Shaping a minibinder against the repressor MprA

The binder covers a largely helical surface of the transcriptional repressor MprA from Alcaligenaceae, where a hydrophobic patch and a short loop lie among charged side chains.

Target sequence: MARPAPENLKELFSYRLNRLAFVSSRIAARVNETQYELGSRDWRIIGLLGAFAPLSLNALAHEANIDKSQASRSVGELIERGYVKRGADESDGRGVRLDLTPQGRALYRKVFPKAVERNDRMLSILTEEERDVLERALDKLTDHTIALLDELKPRTPKEKKSARGR

Starting binder, 86 residues: VSSRRAERAERLFQGNRAVARSVLAKIDRLRENLEAAGASESQREFLEFMERAAREAVENGRPGRETDEDERELLRLMRPFVRALF

Computed backbone of the complex, before any changes:
Amino acid sequence: MARPAPENLKELFSYRLNRLAFVSSRIAARVNETQYELGSRDWRIIGLLGAFAPLSLNALAHEANIDKSQASRSVGELIERGYVKRGADESDGRGVRLDLTPQGRALYRKVFPKAVERNDRMLSILTEEERDVLERALDKLTDHTIALLDELKPRTPKEKKSARGR
Amino acid sequence: VSSRRAERAERLFQGNRAVARSVLAKIDRLRENLEAAGASESQREFLEFMERAAREAVENGRPGRETDEDERELLRLMRPFVRALF
């Protein structure tokens, strides 16, 4: 059966997705700010480094869904707070890699289990099948929407050089 | 180990020692995150596969560098291991 067309803004998929993301982020922000003095962006960076360090700044910006200048500022603040460190400069073309300090790692280990618990509680009203379908659908939509966005952007010389360097 | 994800991982490592070393640099932390989140046996098996494939690629691969695109694809493969980051 075909789905009815949206009749107003609130029925658009993108609006509904944004509302869920907003409410979910408010829950995490209340816990992280009150218990750990972490903003939403700071937690994303610490979380990505906790899971995937060492990482480039470009990878952090991409995965945190923020631009490179925002990522750079947040990383700088987290370095000053003693949570993030720069790795050794590599002359093999990889550039500077970022990692957590021991203090940042300890913070990650305190916060991450709480994030897992919140995630499990949010998903608890879904069946296993619904969770599986949702995860696959979100991955497909994310990849598709990224491709659509890339079609709108003109390529820069740095991006062209990287692509041509294959 | 899932054949689809294993195939993507093998394509990512093939011929590139730098990508394989990047995986090995991350492996202990990914394992720690899995255990903290309550890892399934399937997830543990895939992580062990990744480690073995990366060690083989370090020994048998070609010199190269890890591009931004390689790093993004690696993170895409690893995303299911960290389901509660946000």

The binder's second helix runs past the target's Phe52, Pro54, Tyr108 and Phe112. Its fourth helix meets the other side of Phe52 and reaches His62 and Glu63, while its tail rests near Gly47 and Leu48. All structures and outcomes here are computed predictions, untested by experiment. Each design is made from the best so far, called the reference, and compared with it.

With A37Q, predicted binding comes out about equal to the reference. Ala37, in the binder's second helix, only grazes the target's Phe112 and Val116, and the longer glutamine packs against both. Elsewhere, binder Arg5 gains a salt bridge to target Asp139, while binder Asn33 loses its hydrogen bond to the backbone of target Gly50. The gains and the loss may cancel, and the change is not kept.

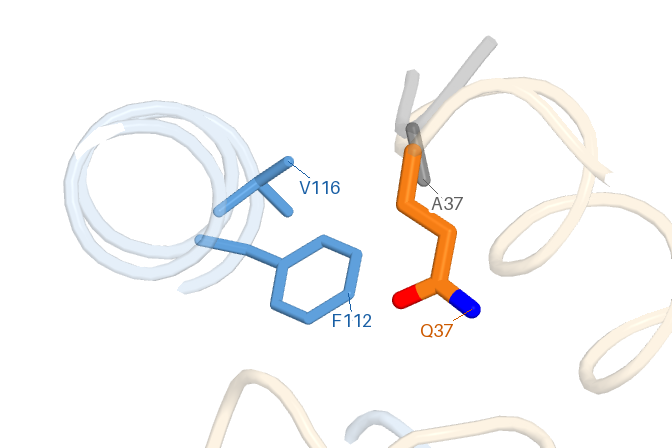
A37Q beside target Phe112 and Val116, with the old side chain gray, the new one orange and target residues blue. Each close-up shows one of several predicted models, with close polar atoms joined by dashes; only those that persist from model to model count as bonds in the text.

R29N is predicted to improve binding. Arg29, in the second helix, forms a salt bridge with the target's Asp99 but also lies against the target's Arg105, putting positive charges together. Asparagine gives up the salt bridge, keeps a hydrogen bond to the backbone of target Ala53 and adds one to Arg105. Replacing repulsion with a hydrogen bond is a plausible source of the gain. This design becomes the reference.

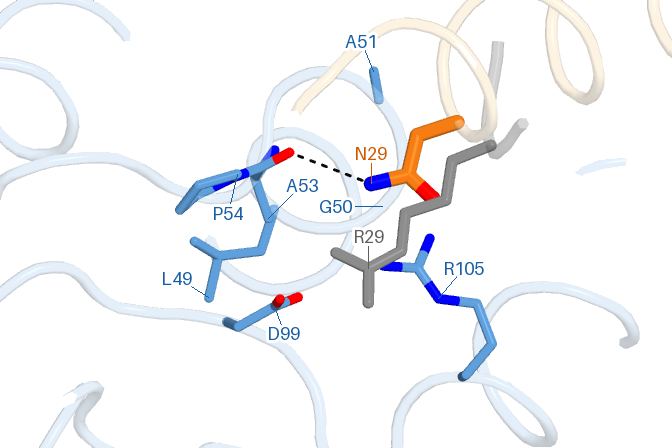
R29N among target Ala53, Pro54, Asp99 and Arg105.

In terms of predicted binding, K26A/E32Q/R65E is a large step backward. In the reference, binder Lys26 packs against the target's Phe52 and hydrogen bonds to the backbone of Phe52 and Pro54. Binder Glu32 forms a salt bridge with target Arg109, and binder Arg65, in a loop, touches target Asp92. The variant cannot be placed reliably on the target, so its contacts are unknown. Lost polar bonds or a new negative charge near Asp92 could each contribute, and all three changes are dropped.

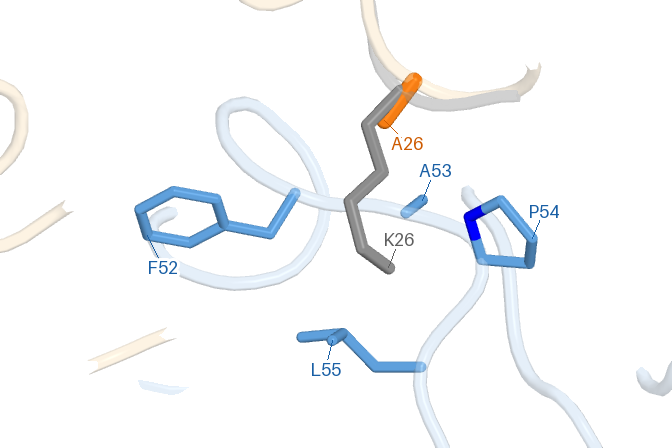
K26A beside target Phe52, Ala53, Pro54 and Leu55.

The R76Q/L85I variant is expected to bind about as tightly as the reference. Arg76, in the fourth helix, by now only brushes the target's Asp143 and Ile146, so glutamine has little to lose by drifting out of contact. In the tail, isoleucine retains the packing of Leu85 against target Gly47 and Phe112, though not Trp43. A similar hydrophobic side chain seems to suffice, and the reference stands.

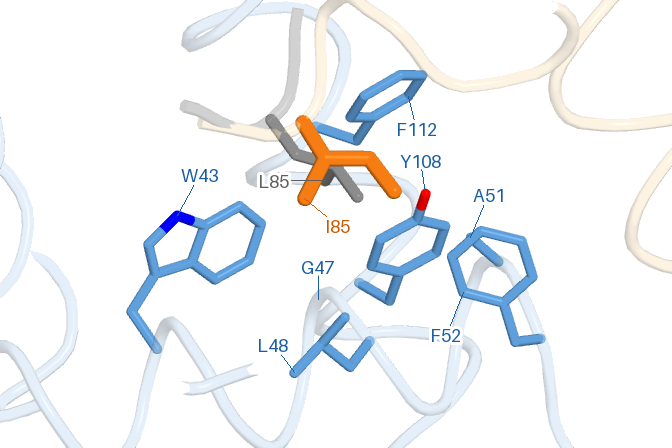
L85I near target Trp43, Gly47 and Phe112.

With N29M/E32V, modelled binding comes out weaker than for the reference. Methionine packs against the target's Arg105 but lacks the hydrogen bonds that Asn29 makes to it and to the Ala53 backbone. Valine cannot replace the salt bridge from binder Glu32 to target Arg109, and binder Ala25 also slips off target Pro54. This stretch of helix appears to need polar groups, although the cost cannot be divided between the changes. Neither is kept.

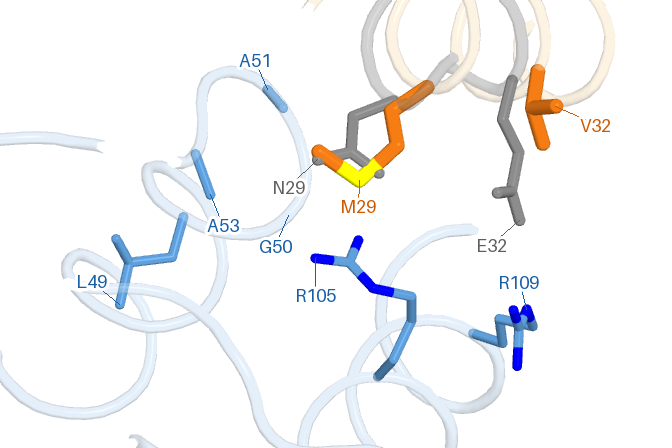
N29M/E32V facing target Ala53, Arg105 and Arg109.

A25E is expected to make little difference to binding. Ala25, in the second helix, packs against the target's Pro54, and glutamate does the same. Its added charge finds no steady partner, which may be why it brings nothing. Alanine stays.

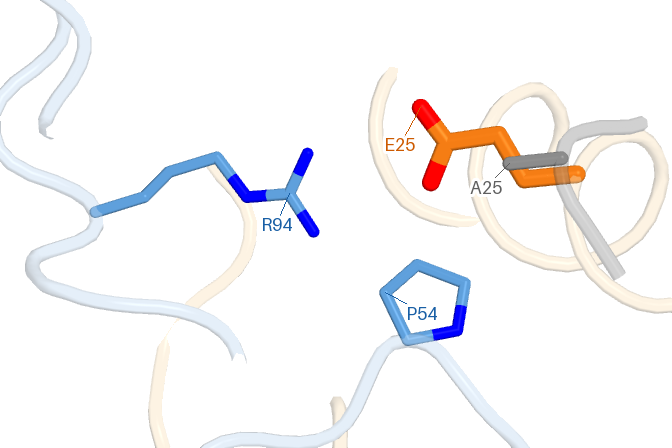
A25E with target Pro54 and Arg94.

In terms of predicted binding, A36I/E66M/R72Y is an improvement over the reference. In the second helix, Ala36 touches the target's Phe112, and isoleucine extends that contact to Pro113. In the fourth, Arg72 lies against target His62, and tyrosine covers Ala59 as well. The loop residue Glu66 loses its salt bridge to target Arg97, with methionine only skimming target Asp92. Broader hydrophobic packing may outweigh that loss, but no single change can take the credit. All three enter the reference.

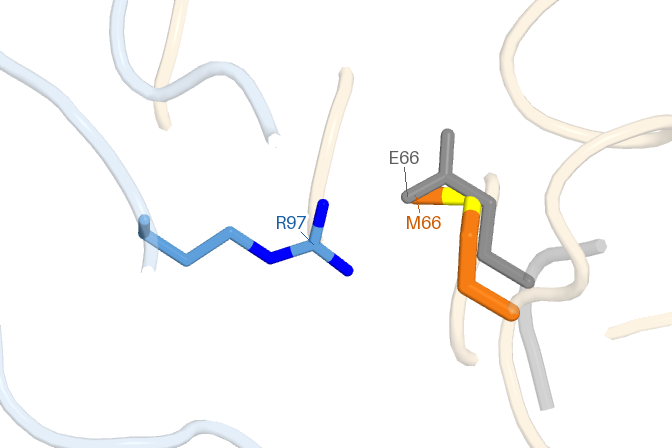
E66M near target Arg97.

The K26S/I27A/N33S variant is predicted to bind about as tightly as the reference. All three changes lie in the second helix. Ser26 still touches the target's Phe52 but loses the lysine's hydrogen bonds to the target backbone, while position 27 has no steady contact before or after. Ser33, like Asn33, packs against target Ala51 and hydrogen bonds to Tyr108, though it leaves Phe112. A new backbone hydrogen bond between binder Leu30 and target Ala51 may offset the losses. The reference is unchanged.

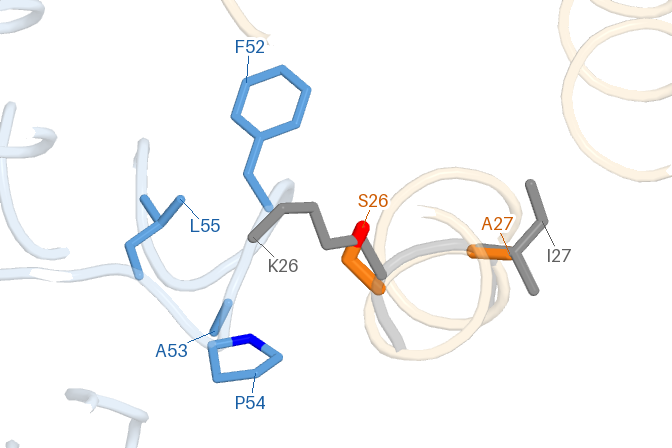
K26S/I27A with target Phe52, Ala53, Pro54 and Leu55.

With N33S/A37S/M78R, computed binding comes out weaker than for the reference. Ser33 again holds the target's Ala51 and Tyr108, and Ser37 packs against Phe112, which alanine only grazed. In the fourth helix, arginine takes the place of Met78 against target Phe52, bringing a charge onto a hydrophobic surface. The Leu30 backbone bond reappears, but binder Lys26 loses its bond to the Phe52 backbone. The arginine is a reasonable suspect, though this design alone cannot settle it. None of the changes is kept.

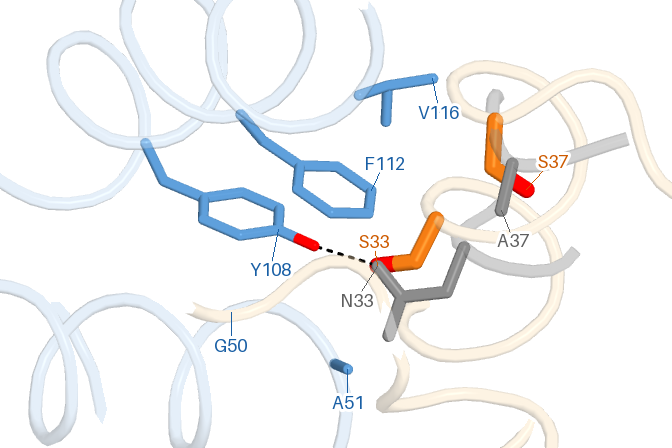
N33S/A37S near target Ala51, Tyr108, Phe112 and Val116.

L30V is predicted to leave binding much as it is. Leu30 packs against the target's Phe52 from the second helix, and the shorter valine still reaches the ring. The site seems to tolerate either hydrophobic side chain, and leucine stays.

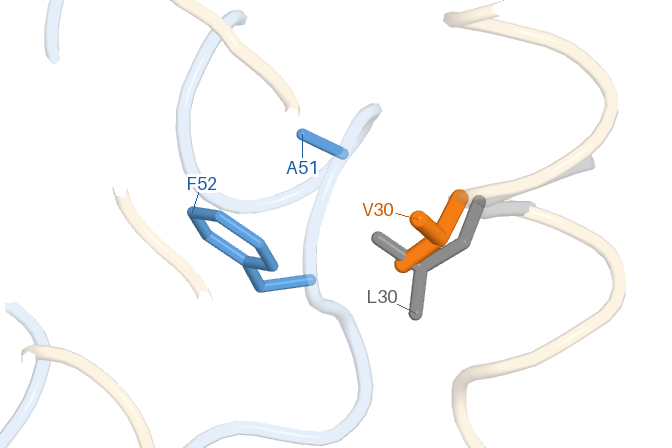
L30V beside target Ala51 and Phe52.

In terms of predicted binding, A37S alone is neither a gain nor a loss. Alanine lightly touches the target's Phe112 and Val116, and serine just Val116. The binder's tail shifts its contacts, with Ala84 and Leu85 gaining target Phe112 and Leu48 respectively, and Phe86 leaving target Arg44. As with glutamine earlier, position 37 appears to matter little, and the change is set aside.

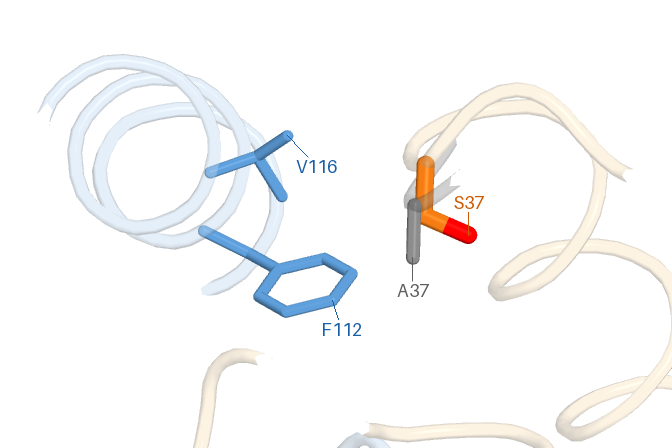
A37S beside target Phe112 and Val116.

The Q43R variant is modelled as binding about as tightly as the reference. Gln43, in the binder's third helix, has no lasting contact with the target, whereas arginine forms a salt bridge with the target's Glu135. Such a pair may barely repay the cost of fixing long side chains in place and stripping away their water. The change is not adopted.

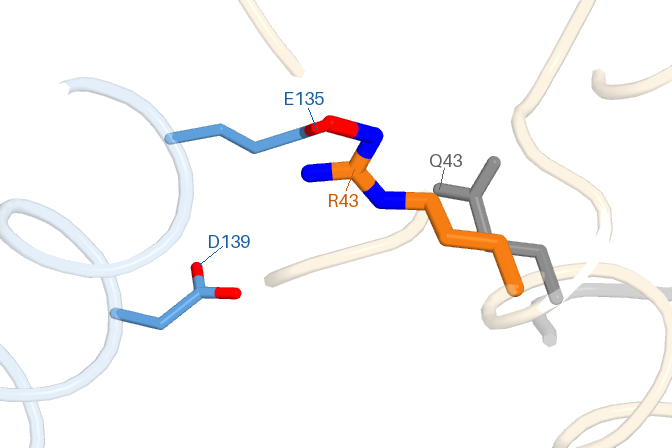
Q43R with target Glu135 and Asp139.

With D28P/Q43R, predicted binding comes out level with the reference. Arg43 again pairs with the target's Glu135, and binder Asn33 adds packing against target Tyr108. Position 28 stays clear of the target as either aspartate or proline. Proline usually strains a helix, and the contacts do not explain why no cost appears here. The reference stands.

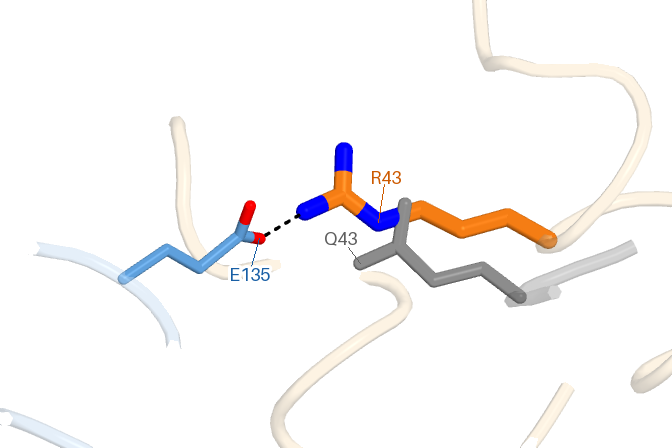
Q43R with target Glu135.

L75M is expected to have little effect on binding. Leu75, in the fourth helix, packs against the target's Phe52 and Leu55. Methionine preserves this and reaches target Glu63 too, while binder Arg65 comes near the like-charged target Arg94. Either hydrophobic side chain seems to fill the space adequately, and leucine remains.

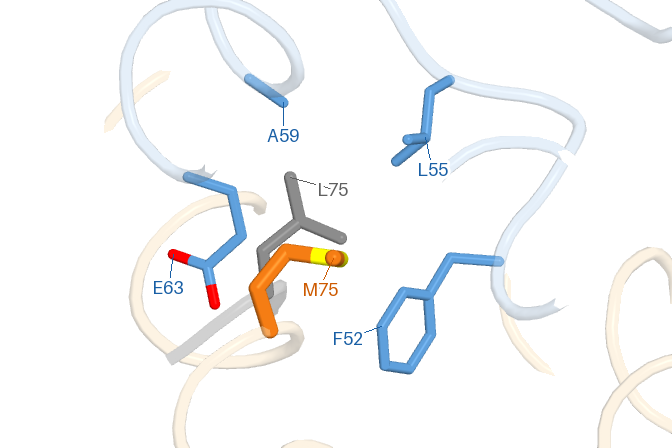
L75M among target Phe52, Leu55, Ala59 and Glu63.

In terms of predicted binding, A37S/M78R is a step backward. Ser37 only brushes the target's Val116, much as alanine did, and Arg78 lies against target Phe52 in place of methionine. Since A37S alone is predicted to be neutral, the loss points to M78R. The contact survives, so the likely problem is its chemistry: a charged group is costly to shield from water. Both changes are discarded.

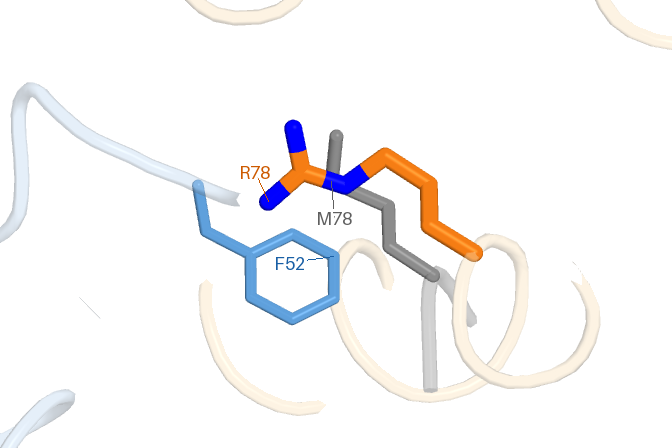
M78R against target Phe52.

The N33S/R65H variant is predicted to bind more tightly than the reference. Serine keeps the asparagine's packing against the target's Ala51 and its hydrogen bond to Tyr108. It leaves target Phe112, which binder Ala37 and Val82 now pack against, while binder Phe86 loses target Arg44. In the loop, Arg65 hardly reaches target Asp92, whereas histidine hydrogen bonds to that residue's backbone. This bond and the repacking may both help, but neither change is tested alone. Both are kept.

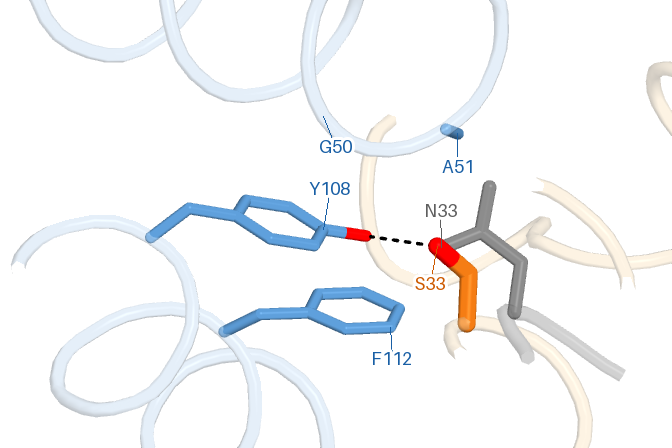
N33S among target Gly50, Ala51, Tyr108 and Phe112.

This last design is the best overall. It carries R29N/N33S/A36I/R65H/E66M/R72Y, has a confidently modelled interface and is predicted to bind far better than the starting binder.

Final binder: VSSRRAERAERLFQGNRAVARSVLAKIDNLRESLEIAGASESQREFLEFMERAAREAVENGRPGHMTDEDEYELLRLMRPFVRALF

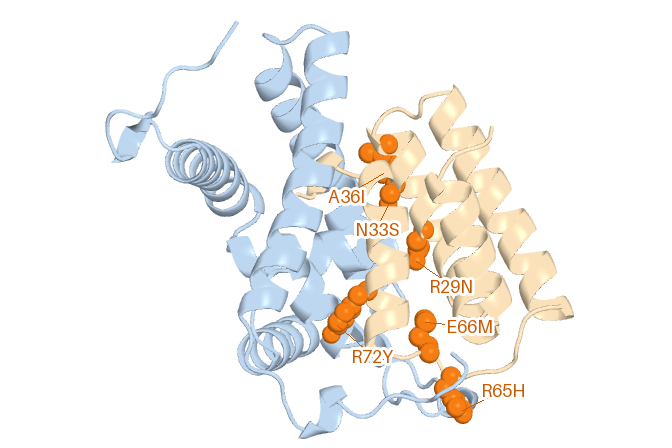
The final complex, with the target pale blue, the binder pale orange and the side chains that differ from the start as orange spheres.

For this target, the predictions favor a hydrophobic center with well-matched polar groups around it. Binder positions 30, 75, 78 and 82 surround the target's Phe52 with nonpolar side chains, with valine tolerated at 30 and methionine at 75. Ile36 and leucine or isoleucine at 85 cover target Phe112, and Tyr72 lies over target Ala59 and His62, although Ile36 and Tyr72 are supported only jointly with Met66.

Among the polar positions, the clearest preference is at binder position 29, for a neutral side chain that hydrogen bonds to the target's Arg105 and Ala53 backbone. The best design also pairs binder Glu32 with target Arg109, Ser33 with target Tyr108 and His65 with the target's Asp92 backbone. Binder Asp68, Glu71 and Arg79 form salt bridges with target Arg94, Arg97 and Glu63, but are never varied.

The predictions argue against arginine at binder positions 29 and 78, and against making 29 and 32 both hydrophobic. They weigh most heavily against K26A/E32Q/R65E as a set. Extra packing at binder position 37 or a salt bridge from position 43 brings no predicted gain, so a new contact is not in itself a reason to keep a change.